# Reading a minibinder's interface with a Deinococcus outer membrane protein

Our starting design is a 91-residue minibinder whose three helices lie across the strands of its target, a Deinococcus outer membrane protein with a beta-barrel domain.

Target sequence: MRKMLILLALATAATTSTAAADKFGVHVGTSNGLQYVQDLSSASSLRYSVNLDLVNLFSGGSLAVGGDVAYLNDFGGDMGGFTPYYGVGLGAYVSLGASTGVAVYPHGILGLNFAISDPFSIFVEGSLGARVGVGSATTFGFGYGTRLGLNYRFR

Starting binder: MKIFKDAVKIMLKITGAGLDNLSLAGLNNFEINLDQEKVFIKTMKEMIKEVEESGDGDPKKVKDAKEILKIAEDENKETLKDVKKLKKEKS

Helix 1 runs from target F82 toward Y144. Helix 2 stretches from target G61, across V28 and L148, to F120, while helix 3 rests near target F114. The contacts are largely hydrophobic, with scattered hydrogen bonds.

Every structure and binding outcome here is a computed prediction, with no experiment behind it. Each change is made in the binder, and each mutant is built on and compared with the incumbent, the best design so far.

## A17I

Binder A17, in a loop, only grazes target Y144. What happens to binding if we go with A17I?

Nothing much is predicted, and the incumbent stays. Isoleucine also just brushes Y144, so its extra bulk apparently finds little to cover.

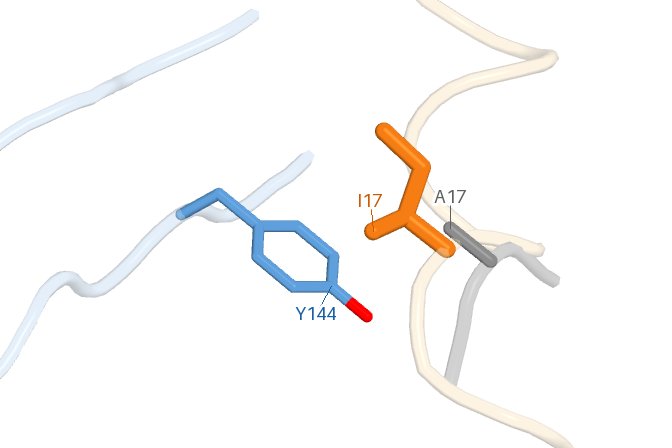
A17I beside target Y144, with the old side chain gray, the new one orange and target residues blue. Throughout, dashed lines are the polar contacts of just the one model drawn; a bond that most other predictions lack is treated as absent in the text.

## F40N

Binder F40, in helix 2, lies against target V26, V28, L148 and G149. Is F40N worth pursuing?

Yes, it is predicted to bind far better, and it becomes the incumbent. Asparagine keeps the V28 contact and hydrogen-bonds to the backbone of target H27 and G33. The pose shifts, and binder F4 gains target F114, I122 and F123. A small amide can satisfy backbone groups that a phenyl ring cannot, and this, with the reseating, probably explains the gain.

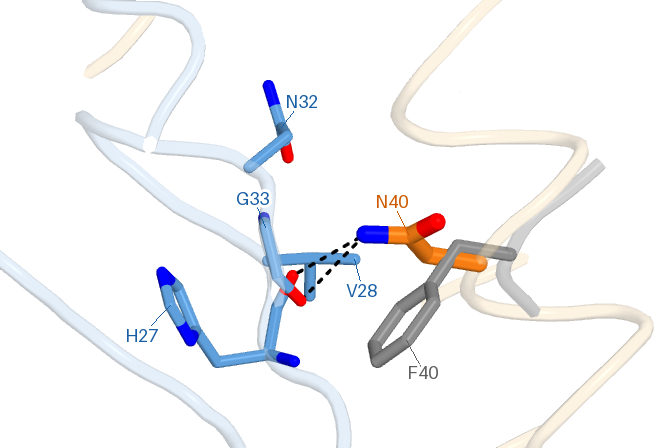
F40N with target H27, V28, N32 and G33, the old binder laid onto the new pose.

## N33H

Binder N33, in helix 2, now touches target L54. Suppose N33H were present: would we have a poorer binder?

No, it is modelled as about as good, and the incumbent stays. Histidine keeps L54, touches target T30 and hydrogen-bonds to target G29 and N32. Binder T15 loses its packing against G29 and T30, however, so gains and losses may cancel.

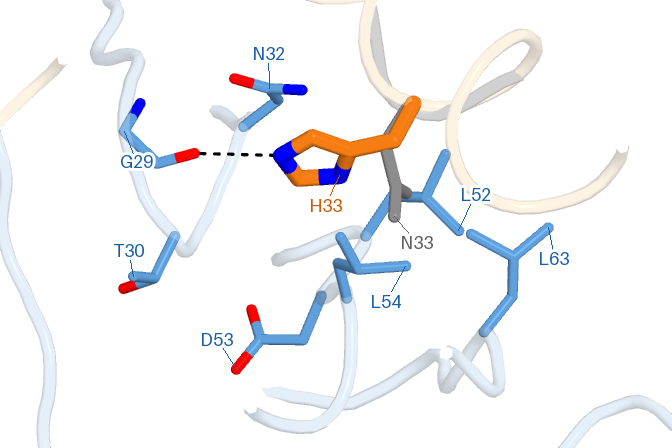
N33H among target G29, T30, N32, L52, D53, L54 and L63.

## M44V and I68L

Binder M44, in helix 2, spans target V26, H27, V28, G149 and L150. Binder I68, in helix 3, meets target I122 and L148. Does this pair send binding up, down or nowhere?

Far down, by prediction, so we discard it. Valine reaches only L150, and leucine makes no lasting contact. Lost hydrophobic coverage is the likely cause, though we cannot divide the blame.

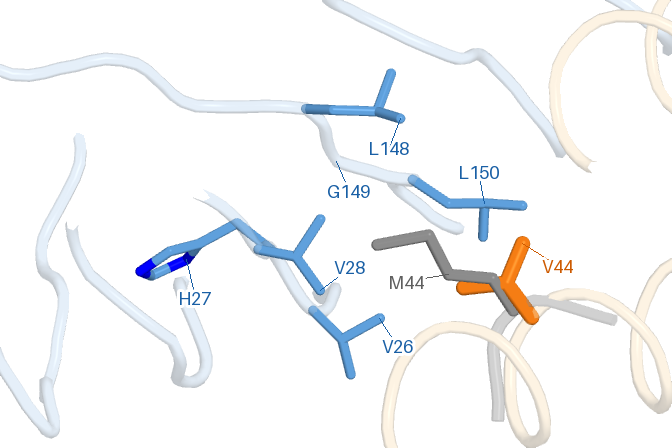
M44V with target V26, H27, V28, L148, G149 and L150.

## E37L and V62A

Binder E37, in helix 2, contacts target V28 and N32, while V62, in helix 3, skims target I116. Do E37L and V62A help or harm?

They greatly harm predicted binding and are dropped. Leucine keeps V28 but loses N32, and alanine still skims I116. Binder N40 also loses its bond to target G33. These modest differences do not explain so large a fall.

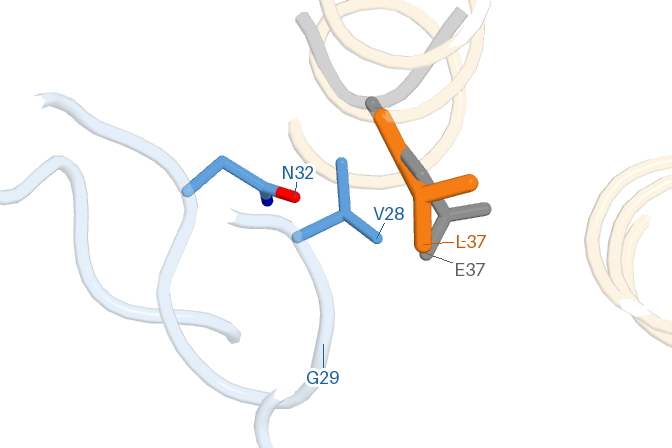
E37L near target V28, G29 and N32.

## F4L

Binder F4, in helix 1, nestles among target F82, L112, F114, I122, F123 and V124. What does F4L do to binding?

Predicted binding gets weaker, so F4 stays. Leucine retains only F82 and V124, and binder V8 loses V124. This broad hydrophobic patch seems to need the ring's larger surface.

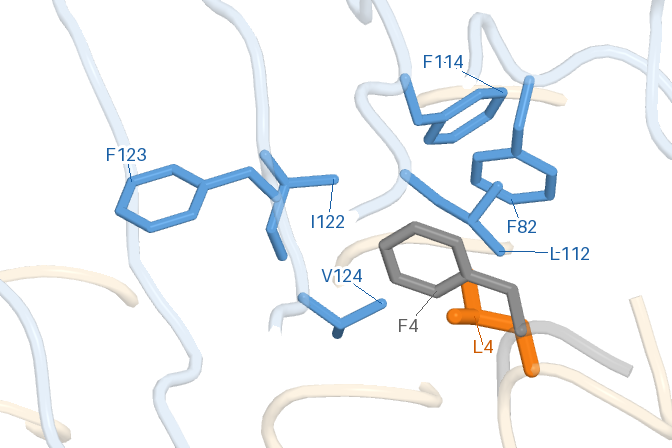
F4L with target F82, L112, F114, I122, F123 and V124.

## V51D

Binder V51, in helix 2, leans on target F120. Is V51D worth pursuing?

Not for binding, which is computed to be about the same, so we keep valine. Aspartate holds F120 and hydrogen-bonds to target S117. That polar partner may offset the cost of bringing in a charge.

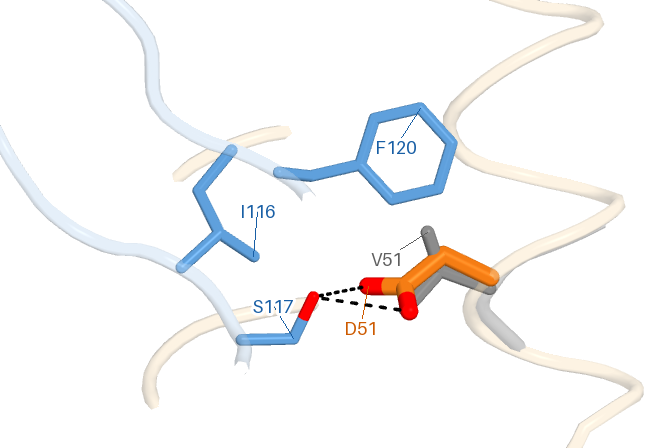
V51D beside target I116, S117 and F120.

## I14L and N33H

Binder I14, in helix 1, rests on target Y144, and N33 on target L54. With I14L and N33H together, would the binder be poorer?

No, it is predicted to be better, and both changes enter the incumbent. L14 makes a backbone hydrogen bond with Y144 and touches target T146. H33 bonds to target G29 and N32 and contacts S31, D53 and L54. Since N33H alone made little difference, leucine probably matters, either by itself or in concert with histidine.

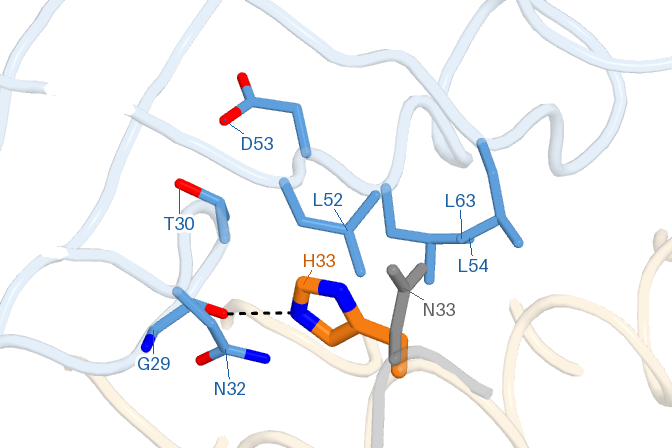
N33H with target G29, T30, N32, L52, D53, L54 and L63.

## T15K and N40Q

Binder T15, in helix 1, touches target G29 and hydrogen-bonds to T30, N56 and T146. Binder N40 touches target V26 and V28 and bonds to the H27 backbone. Up, down or flat for T15K with N40Q?

Flat, in the prediction, so the incumbent holds. Lysine gives up threonine's bonds but forms one to the G29 backbone. Glutamine bonds to the backbone of target H27 and G33, plausibly doing asparagine's job.

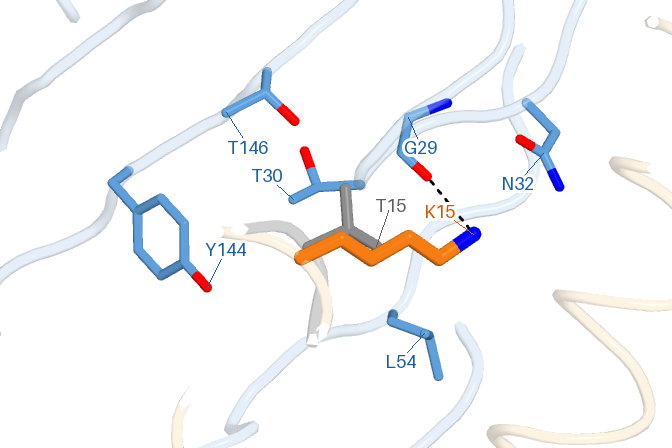
T15K among target G29, T30, N32, L54, Y144 and T146.

## V62I

Binder V62 has only a glancing contact with target I116. Does V62I help or harm?

Neither, really, in the model, and valine stays. Isoleucine makes the same faint contact, suggesting that this position lies at the margin of the interface.

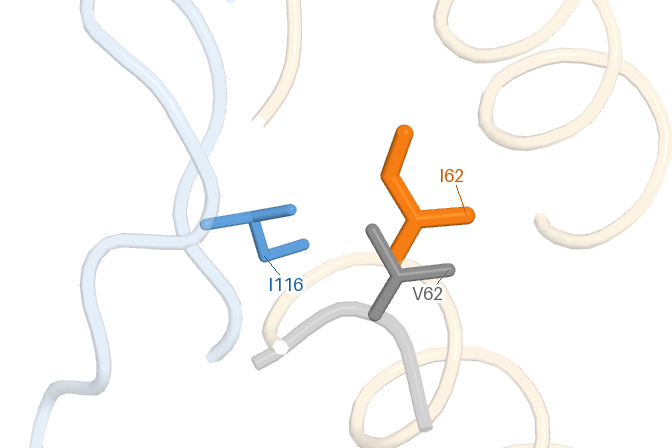
V62I beside target I116.

## L22E

Binder L22, in a loop, lies against target G60. What happens if we choose L22E?

Predicted binding is roughly unchanged, and we keep the incumbent. Glutamate merely brushes target G60 and G61, and binder T15 loses its bond to target T146. Neither that bond nor the leucine contact appears essential.

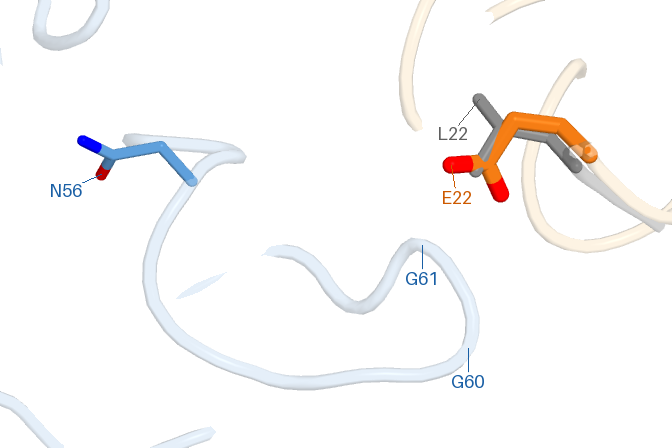
L22E near target N56, G60 and G61.

## T15A and M44I

Binder T15 bonds to target T30, N56 and T146, while M44 covers target V26 through V28, G149 and L150. Is T15A with M44I worth pursuing?

Not for binding, which is expected to stay level, so neither is kept. Alanine touches target G29 and T30 without threonine's bonds. Isoleucine holds V26, G149 and L150, more than valine managed, and that may be coverage enough.

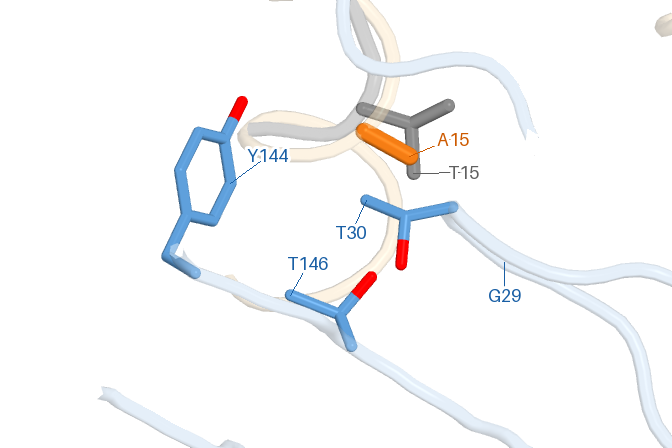
T15A with target G29, T30, Y144 and T146.

## I32L and N40Q

Binder I32, in helix 2, meets target L63, and N40 bonds to the backbone of target H27. Would I32L with N40Q make a poorer binder?

No, the prediction is about as good as before, and the incumbent remains. Leucine scarcely reaches L63, while glutamine bonds to target H27 and G33. Preserving the amide seems to matter more than close contact with L63.

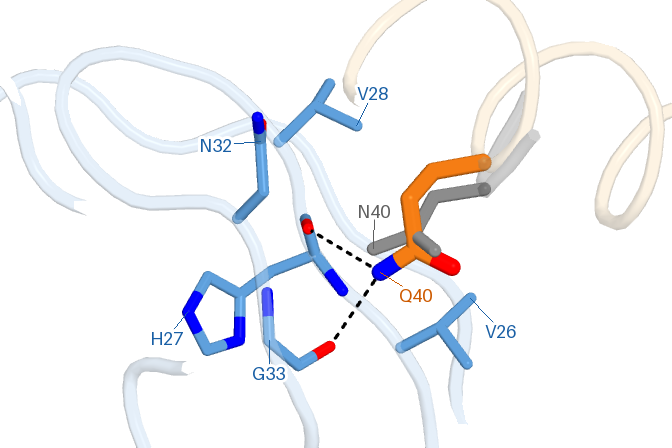
N40Q with target V26, H27, V28, N32 and G33.

## I3L and N40Q

Binder I3, in helix 1, grazes target L112, and N40 sits against target V26, H27 and V28. Up, down or flat for I3L with N40Q?

The computed answer is flat, so neither is carried forward. Leucine has no consistent contact, but there was little to lose. Glutamine again finds the backbone of target H27 and G33.

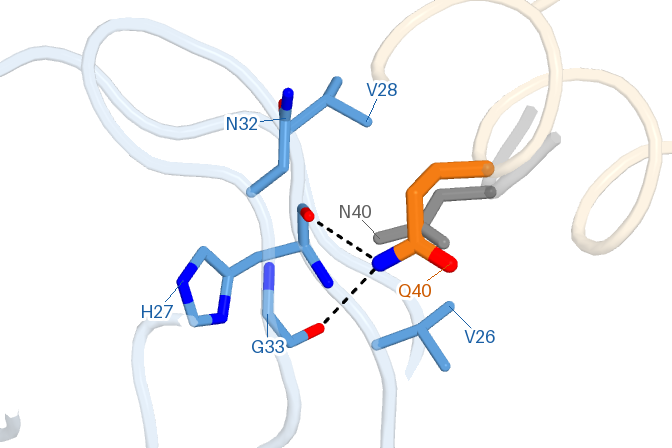
N40Q beside target V26, H27, V28, N32 and G33.

## L14I and M44D

Binder L14 engages target Y144 and T146, and M44 bridges from target V26 to L150. Do L14I and M44D help or harm?

They harm predicted binding severely and are rejected. Isoleucine touches Y144 but loses the backbone bond and T146. Aspartate retains only L150. A short, charged side chain probably suits this greasy surface poorly, although undoing I14L may also contribute.

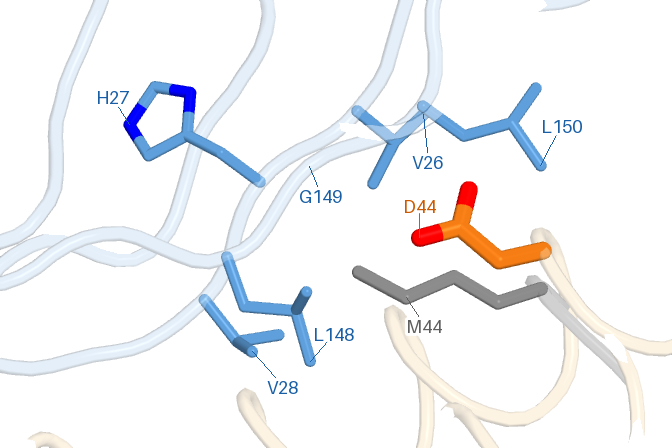
M44D with target V26, H27, V28, L148, G149 and L150.

## V8I and K61H

Binder V8, in helix 1, contacts target V124 and L148, while K61, in helix 3, lies along target F114 and I116. What happens with V8I and K61H?

Binding is predicted to weaken, and the incumbent stands. Both keep their partners, and histidine adds a bond to the backbone of target A115. Yet binder A7 loses V124, and L14 loses its Y144 bond and T146 contact. The bulkier isoleucine may nudge helix 1, though neither change is tested alone.

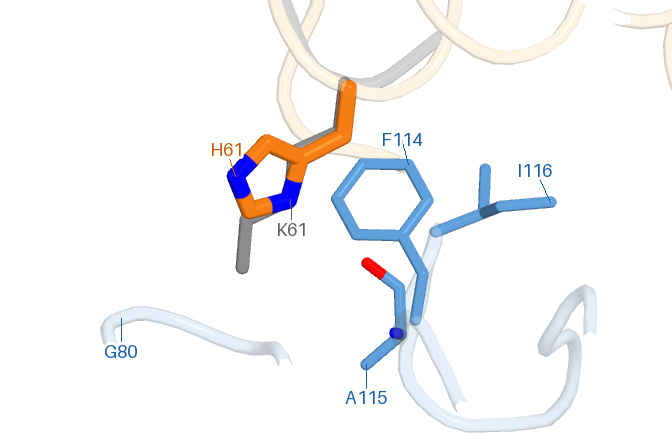
K61H near target G80, F114, A115 and I116.

## What this target wants

The best design carries I14L, N33H and F40N. It is predicted to bind far better than the start, with a confidently modelled interface.

Final binder: MKIFKDAVKIMLKLTGAGLDNLSLAGLNNFEIHLDQEKVNIKTMKEMIKEVEESGDGDPKKVKDAKEILKIAEDENKETLKDVKKLKKEKS

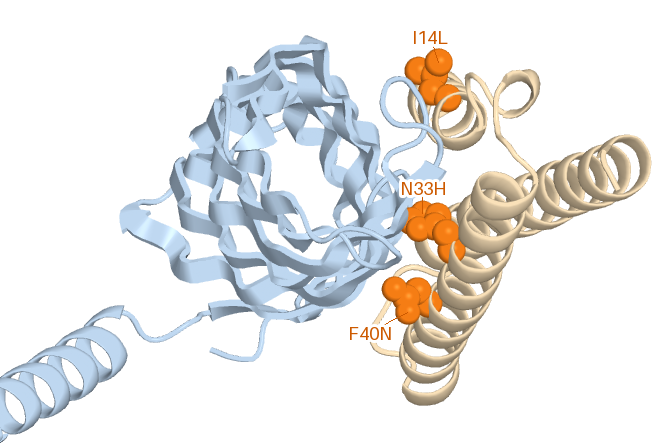
The final complex, with the target pale blue, the binder pale orange and side chains that differ from the start as orange spheres.

The predictions favor hydrophobic anchors around a polar center. Binder position 40 is best served by an amide that reaches the backbone of target H27: asparagine, or apparently glutamine. Position 4 prefers phenylalanine over leucine for the patch around target F114 and I122. Position 44 suits methionine, or apparently isoleucine, spanning target V26 to L150. Leucine at 14, by target Y144, is favored together with histidine at 33, by target N32. Binder positions 3, 15, 17, 22, 32 and 51 tolerate the changes tried.

The predictions argue against restoring phenylalanine at 40, shrinking position 4, or placing short or charged side chains at 44, though the evidence at 44 comes from paired changes. They also counsel caution over E37L with V62A, V8I with K61H, and I68L, where individual effects remain unresolved. An added hydrogen bond does not ensure better predicted binding, so judge each change by the whole interface.